# Designing a minibinder against a bacterial SnoaL-like domain-containing protein

The site on this bacterial SnoaL-like domain-containing protein mixes greasy side chains (phenylalanine, methionine, isoleucine and proline) with charged and polar ones, spread over helix, strand and loop. A binder has to cover the nonpolar surface without stranding polar groups away from water or a partner.

Target sequence: MATGNVRTEGVESVAHRLIEAWNRHDARAFAAVFAADAEFTNVFGMQATGRDKIEQFHAPIFEKMFKHSHLSAESVRNRLVRPDVATLDLRWSMTGALDPMGNEGPRRRGLISVVATRDHDEWLIATMHNMELGDDQMAKSQEKLQEHK

Starting binder, 70 residues: MSDDEKFSQEMIDRIVEAAEEKLEELEEAGKDTEEGKKYVVEKFMYMAEVFPADEEDVEKAKKRLRKLLE

The two are predicted to dock like this:
């Protein structure tokens, strides 16, 4: 029970703000987590550079394929590299994304890798790369390991 | 042309290019099954539909994407 009132002003607040903005489907709030000149890369390798383009990229997808989506953190790991530079890995799970036919697809899982910088006492995302994790590949890997029992 | 229309046209062109790149990645990984390619193309067609562009431009982009399956 030692740390029930942990501060959220540190690097991990980046993950909370990102998830909160996603779950509000608020492209402006989502982009505000990024530095003004940040680079964003999605699971398909599509890129948006700068806060304005990151907002423009997300506004239409929040109104369509992700309008019912719910993003949650499975784990967050961060590490200070310098007093004002940190890395953050967010393993995420998402439900409610709509497939091309307009139906809710299966649960998705992924990894967001971040370099964050502190500017004027606020941590912001300088770079972000998102990777989707495939369920079939993990199942096959687990099956191989279990064969040695 | 408005800034929104320019951005949407640029994103549509990038969507087709990204789909081409993703299909090449599937082929390199040996995952370019008929189902795998259809999945990629359909996801990028949906992405193309969400941008506020002229219906004609969206349909042209979707035709380009479908052609990748031929």
């Amino acid at each position: 029970m030692a740390t029930g009132n942990v501060r959220t002003e540190g690097v991990e607040s980046v993950a909370h703000r990102l998830i909160e903005a996603w779950n509000r489907h608020d492209a402006r709030a989502f982009a505000a987590v990024f530095a003004a000149d940040a680079e964003f890369t999605n699971v398909f390798g599509m890129q948006a550079t700068g806060r304005d383009k990151i907002e423009q990229f997300h506004a239409p997808i929040f109104e369509k394929m992700f309008k019912h989506s719910h993003l949650s953190a499975e784990s967050v790991r961060n590490r200070l590299v310098r007093p004002d530079v940190a890395t953050l890995d967010l393993r995420w799970s998402m439900t409610g994304a709509l497939d091309p036919m307009g139906n809710e697809g299966p649960r998705r899982r992924g990894l967001i890798s971040v370099v964050a910088t502190r500017d004027h006492d606020e941590w912001l995302i300088a770079t972000m790369h998102n990777m989707e994790l495939g369920d079939d590949q993990m199942a096959k890997s687990q099956e191989k390991l279990q064969e040695h029992k | 042309m408005s800034d929104d229309e320019k951005f949407s046209q640029e994103m549509i062109d990038r969507i087709v290019e990204a789909a081409e790149e993703k299909l090449e990645e599937l082929e390199e990984a040996g995952k370019d099954t008929e189902e795998g390619k259809k999945y990629v193309v359909e996801k990028f067609m949906y992405m193309a539909e969400v941008f506020p562009a002229d219906e004609e431009d969206v349909e042209k982009a979707k035709k380009r994407l479908r052609k990748l399956l031929e």

The starting binder approaches with two helices. Phe7, Met11 and Ile15 on the first touch the target, as do Lys43, Phe44, Tyr46, Met47 and Val50 on the second and Phe51 in the following loop. All structures and binding effects described here are computed, and none is measured. Each variant is made from the best design so far, called the template, and compared with it.

## 1. Arginine 14 to phenylalanine

Predicted binding is impaired when arginine 14 becomes phenylalanine. The arginine, on the first helix, only grazes target Gln47, and the variant cannot be placed reliably on the target. So faint a contact does not explain the loss.

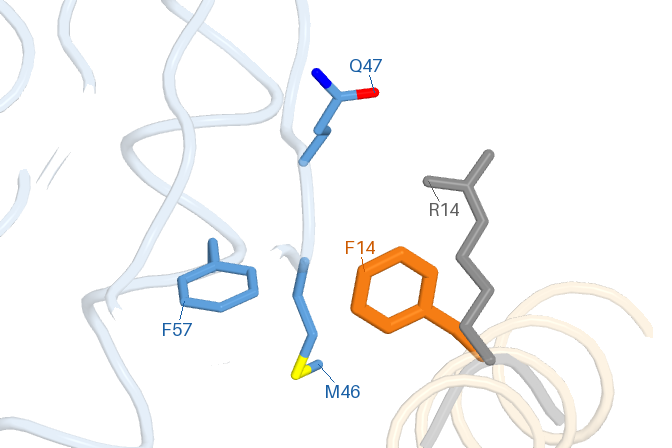
Arginine 14 to phenylalanine, overlaid on the template's pose, with the old side chain gray, the new one orange, and target Met46, Gln47 and Phe57 blue. These views use one predicted model apiece and draw its polar contacts as dashes; the text follows the consensus of the predictions, so the two can differ.

## 2. Phenylalanine 51 to aspartate

Modelling places phenylalanine 51 to aspartate below the template. The original ring rests on target Pro60, while the variant has no dependable binding position. A short, charged side chain is probably a poor partner for proline's hydrocarbon ring.

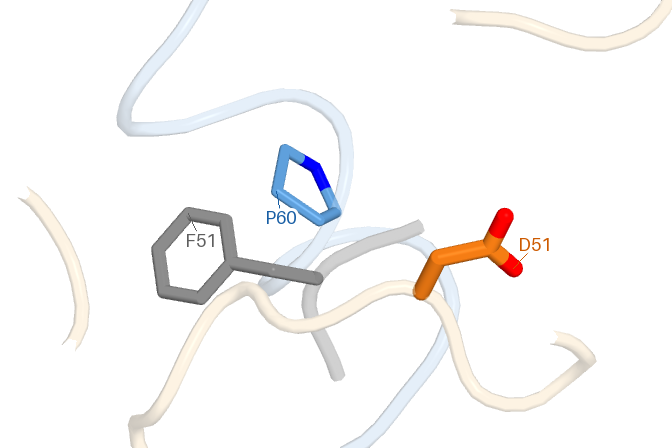
Phenylalanine 51 to aspartate, overlaid on the template's pose, with target Pro60.

## 3. Tyrosine 46 to aspartate

My read on tyrosine 46 to aspartate is a predicted loss in affinity. This second-helix tyrosine lies against target Met65, Asp99 and Pro100, and without it the binder's placement is uncertain. Aspartate offers less surface and may also repel target Asp99.

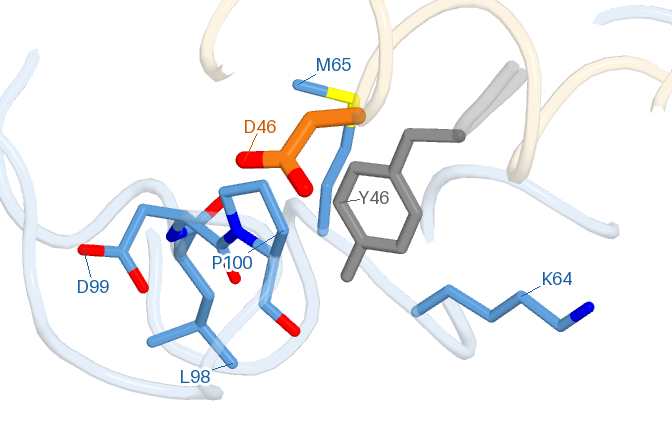
Tyrosine 46 to aspartate, with target Lys64, Met65, Leu98, Asp99 and Pro100.

## 4. Glutamate 42 to tyrosine

The glutamate 42 to tyrosine variant is expected to bind less strongly. The glutamate, on the second helix, has no lasting contact with the target, and the variant yields no trustworthy complex. The contacts leave this result unexplained.

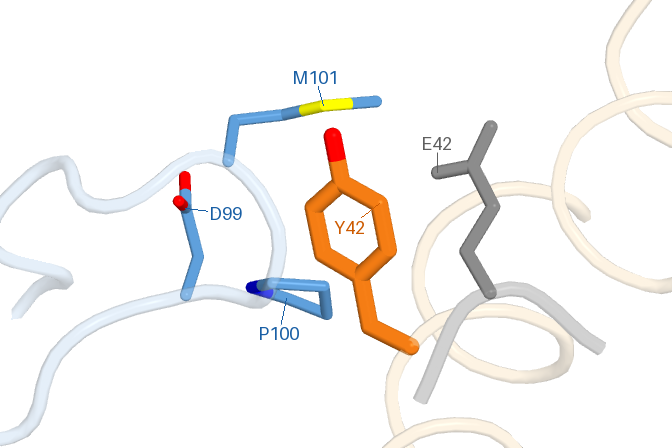
Glutamate 42 to tyrosine, with target Asp99, Pro100 and Met101.

## 5. Lysine 43 to tyrosine

If lysine 43 becomes tyrosine, the computed verdict is a large improvement, and this variant becomes the template. The lysine touches target Phe44 but holds its positive charge near target Arg108. Tyrosine keeps the Phe44 contact and reaches target Met138, plausibly trading repulsion for useful packing.

The whole binder also shifts. The backbone of its Asp4 and Lys6 now hydrogen-bonds to target Lys53, and its Arg14 bonds to the backbone of target Phe44. Binder Met11, Tyr46 and Phe51 leave target Phe57, Asp99 and Pro60, respectively. Some of the gain may come from this repositioning.

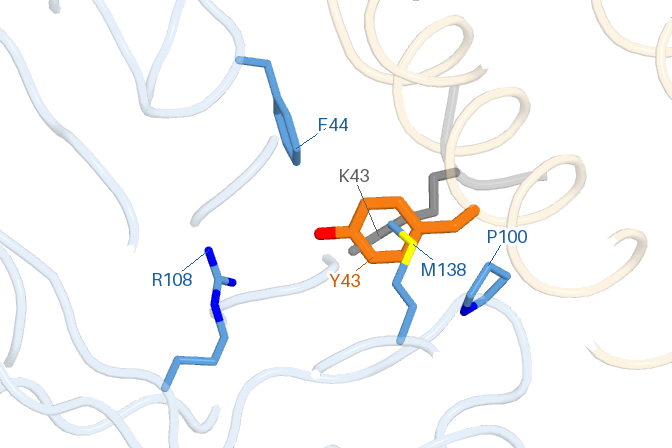
Lysine 43 to tyrosine, with target Phe44, Pro100, Arg108 and Met138.

## 6. Phenylalanine 51 to tyrosine

Modelled binding is impaired by phenylalanine 51 to tyrosine. In the shifted template, the phenylalanine sits among target Met46, Phe57 and Ile61. Tyrosine keeps these and adds target Pro60, but its hydroxyl may be costly in such nonpolar surroundings. Elsewhere, binder Met11 gains target Phe57 while binder Phe7 loses it, and the backbone bonds to target Lys53 disappear.

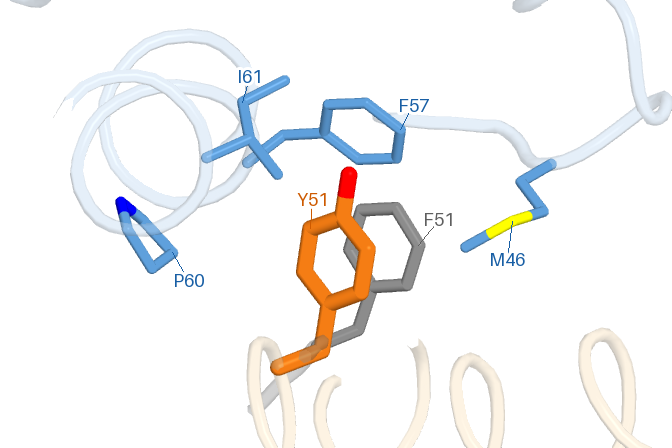
Phenylalanine 51 to tyrosine, with target Met46, Phe57, Pro60 and Ile61.

## 7. Phenylalanine 7 to serine

The prediction puts phenylalanine 7 to serine below the template. The ring, early in the first helix, spans target Ala48, Lys53, Gln56 and Phe57, whereas serine holds none of them. The binder moves and loses its backbone bonds to target Lys53, suggesting that the ring anchors this end of the helix.

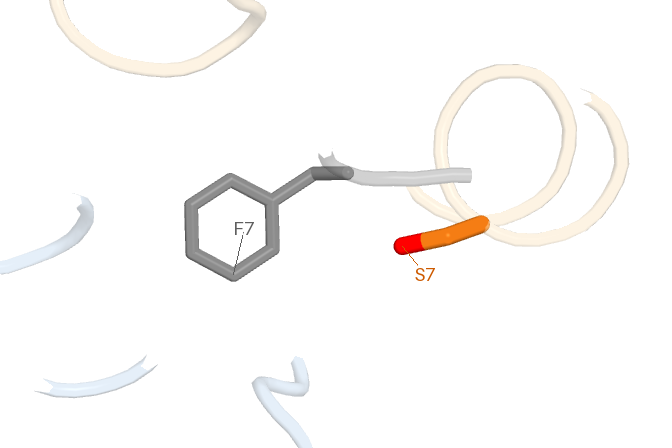
Phenylalanine 7 to serine, with the old binder overlaid on the new pose and no target residue near enough to draw.

## 8. Arginine 14 to valine

I read arginine 14 to valine as a loss in computed affinity. The template's arginine hydrogen-bonds to the backbone of target Phe44 and lies along target Gly45 and Met46. Valine retains only Met46, and its side chain cannot donate a hydrogen bond, a likely source of the loss. The backbone bonds to target Lys53 also go.

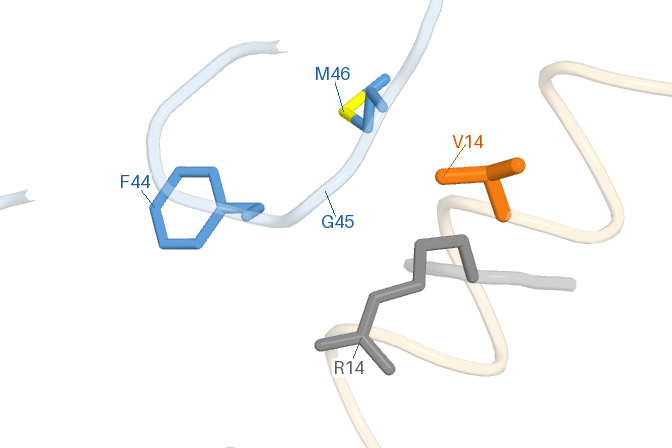
Arginine 14 to valine, with target Phe44, Gly45 and Met46.

## 9. Tyrosine 46 to tryptophan

The tyrosine 46 to tryptophan variant is predicted to bind more strongly, and the mutation joins Tyr43 in the template. Tyrosine touches target Met65 and Pro100 and hydrogen-bonds to the Met65 backbone. Tryptophan gives up that bond but covers target Lys64, Met65, Leu98, Asp99 and Pro100.

Binder Met47 also gains target Met46, and binder Val50 gains target Pro60 and Ile61. The broader ring appears to bridge these target loops well enough to outweigh the missing bond.

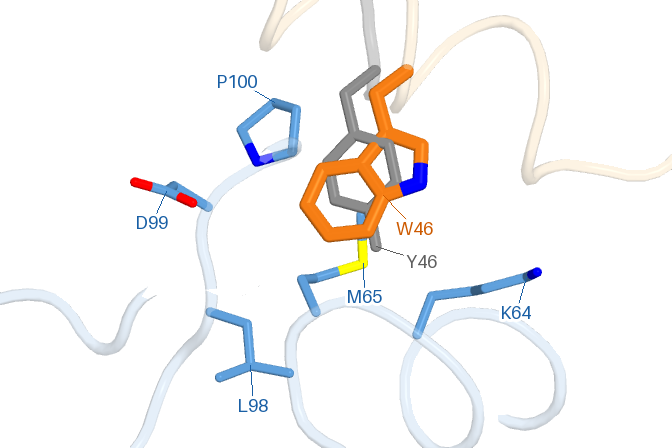
Tyrosine 46 to tryptophan, with target Lys64, Met65, Leu98, Asp99 and Pro100.

## 10. Phenylalanine 44 to leucine

If binder phenylalanine 44 becomes leucine, the predicted verdict is impairment. Either side chain touches the target's own Phe44, so an aromatic partner may simply fit better. Hydrogen bonds rearrange too: binder Arg14 switches from the backbone of target Phe44 to that of Gly45, binder Asp4 finds target Gln56, and the backbone bonds to target Lys53 break.

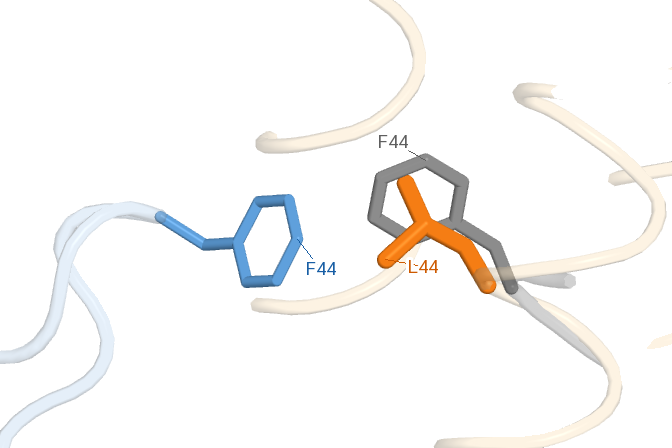
Binder phenylalanine 44 to leucine, with target Phe44.

## 11. Lysine 6 to aspartate

Binding is expected to suffer under lysine 6 to aspartate. The lysine bonds to target Lys53 through its backbone. Aspartate makes no persistent contact, and the bond from binder Asp4 is lost too. Since the backbone atoms are unchanged, the effect is probably indirect, perhaps from added negative charge on an already acidic stretch of the binder.

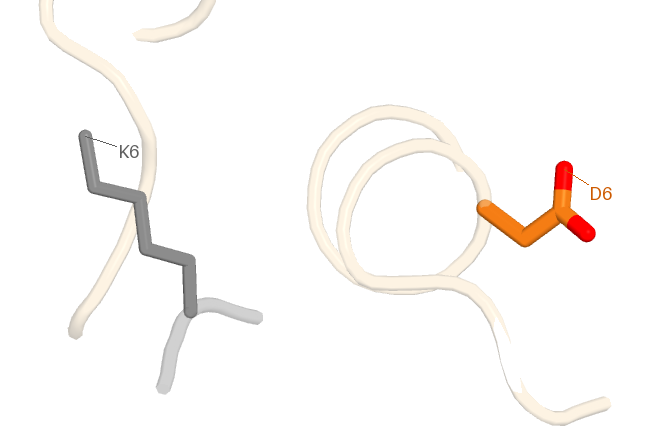
Lysine 6 to aspartate, with the old binder overlaid on the new pose and no target residue near enough to draw.

## 12. Phenylalanine 7 to threonine

Computation ranks phenylalanine 7 to threonine below the template. The ring's contacts with target Lys53, Gln56 and Phe57 vanish, along with the nearby backbone bonds. Like serine, threonine seems too small and polar to cover this patch. New contacts, including binder Leu26 with target Ala139, do not compensate.

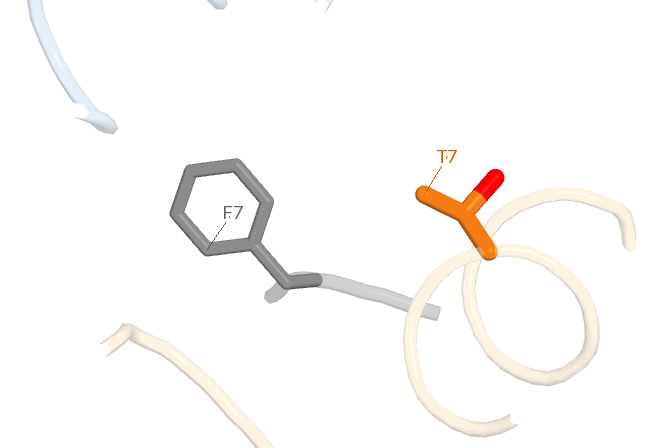
Phenylalanine 7 to threonine, with the old binder overlaid on the new pose and no target residue near enough to draw.

## 13. Phenylalanine 51 to glutamine

My read on phenylalanine 51 to glutamine is lower predicted affinity. Glutamine fails to hold the ring's partners, target Met46, Phe57 and Ile61, and the backbone bonds to target Lys53 are lost. Together with aspartate and tyrosine, it suggests that this position prefers a wholly nonpolar side chain.

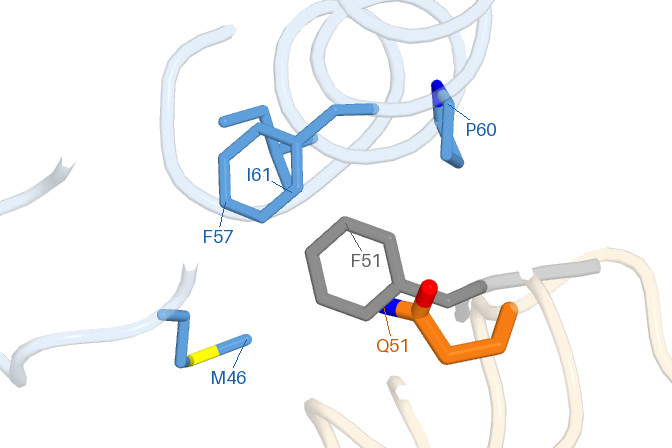
Phenylalanine 51 to glutamine, with target Met46, Phe57, Pro60 and Ile61.

## 14. Alanine 18 to leucine

The alanine 18 to leucine variant is modelled to bind far less strongly. This first-helix alanine touches target Phe44. Leucine also reaches target Met46, but binder Arg14 leaves target Gly45 and the backbone bonds to target Lys53 break. The extra bulk may keep the helix from seating closely.

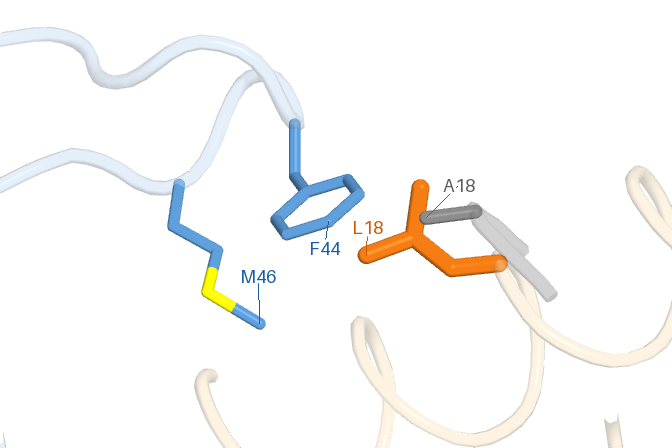
Alanine 18 to leucine, with target Phe44 and Met46.

## 15. Arginine 14 to tyrosine

If arginine 14 becomes tyrosine, the computed verdict is impairment. Tyrosine touches target Met46 and hydrogen-bonds to target Gln47, giving up arginine's hold on target Gly45 and the Phe44 backbone. Binder Tyr39 also loses target Asp99. The new hydrogen bond apparently cannot stand in for the old one.

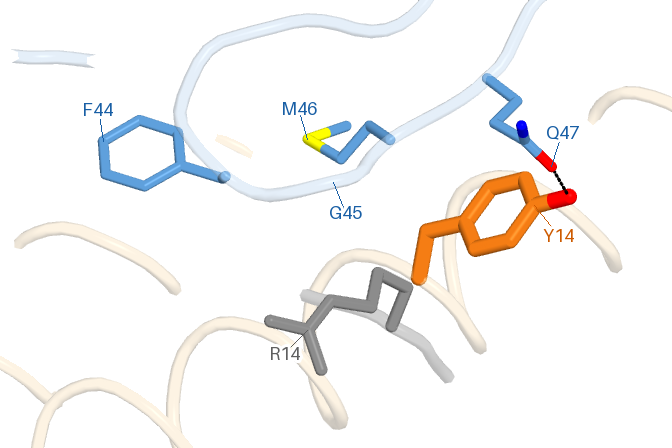
Arginine 14 to tyrosine, with target Phe44, Gly45, Met46 and Gln47.

## 16. Arginine 14 to phenylalanine

Predicted binding is severely impaired by arginine 14 to phenylalanine on the current template. The ring meets target Met46 and Gln47 but cannot bond to the backbone of target Phe44. The setback is larger than in variant 1, plausibly because the arginine now has a hydrogen bond to lose.

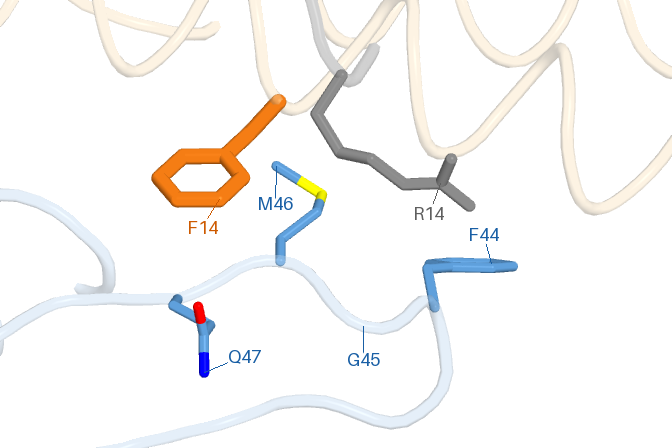
Arginine 14 to phenylalanine, with target Phe44, Gly45, Met46 and Gln47.

## 17. Lysine 22 to arginine

Modelling places lysine 22 to arginine above the template, so the mutation is carried forward. Late in the first helix, the lysine only brushes target Phe44, while arginine settles against it. The charge is unchanged, so arginine's reach and flat guanidinium group probably help. The gain comes despite losing the backbone bond from binder Asp4 to target Lys53.

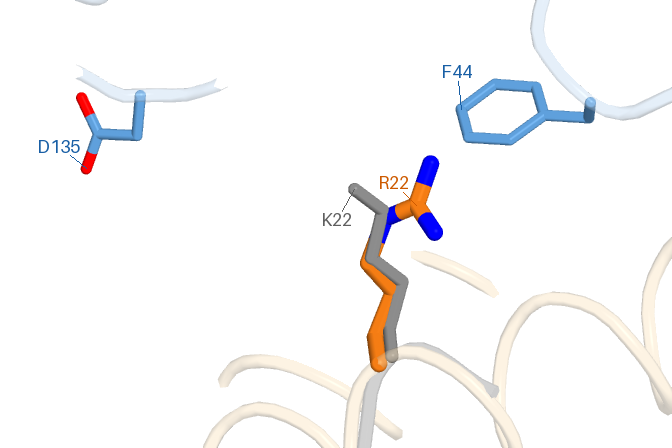
Lysine 22 to arginine, with target Phe44 and Asp135.

## 18. Methionine 11 to glutamine

I read methionine 11 to glutamine as a large loss in predicted affinity. Methionine nestles against target Met46 and Phe57, whereas glutamine merely skims target Gln47. The side chains are similar in length, which points to polarity as the likely problem.

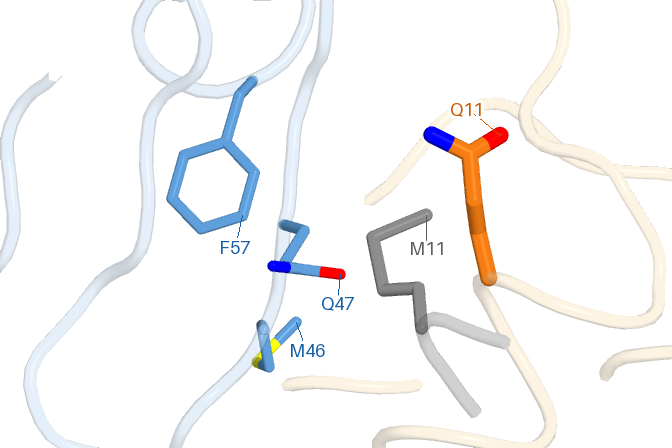
Methionine 11 to glutamine, with target Met46, Gln47 and Phe57.

## What this target wants

The best design is variant 17, combining lysine 43 to tyrosine, tyrosine 46 to tryptophan and lysine 22 to arginine. It is predicted to bind far better than the starting binder, and its interface is modelled with confidence.

Final sequence: MSDDEKFSQEMIDRIVEAAEERLEELEEAGKDTEEGKKYVVEYFMWMAEVFPADEEDVEKAKKRLRKLLE

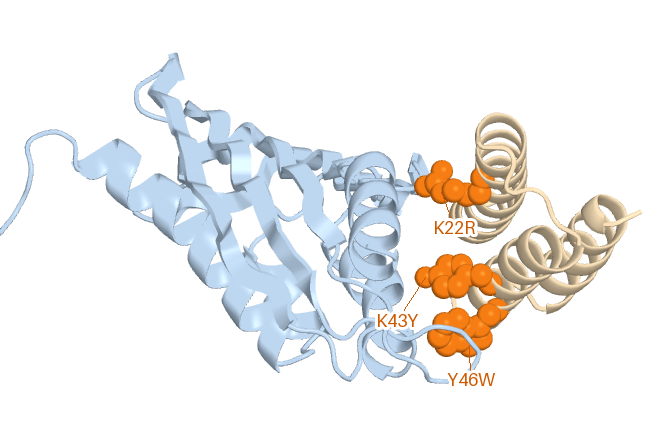
The final complex, with the target pale blue, the binder pale orange and the side chains that differ from the start as orange spheres.

The predictions favor nonpolar cover for target Met46 and Phe57, a patch served by binder Phe7, Met11 and Phe51. Around target Phe44, they favor a binder with phenylalanine at 44, a small residue at 18, arginine at 22 for packing and arginine at 14 for its hydrogen bond to the target backbone. Tryptophan at binder position 46 spans the target loops bearing Met65 and Pro100. At binder position 43, neutral tyrosine is preferred to lysine, although its partner in the final model is target Pro100, so its earlier contacts may not be essential.

The predictions argue against polar replacements at binder positions 7, 11 and 51, aspartate at 6 or 46, extra bulk at 18 and, probably, positive charge near target Arg108. They also caution against exchanging binder Arg14 for a hydrophobic or aromatic residue, even one that makes new contacts.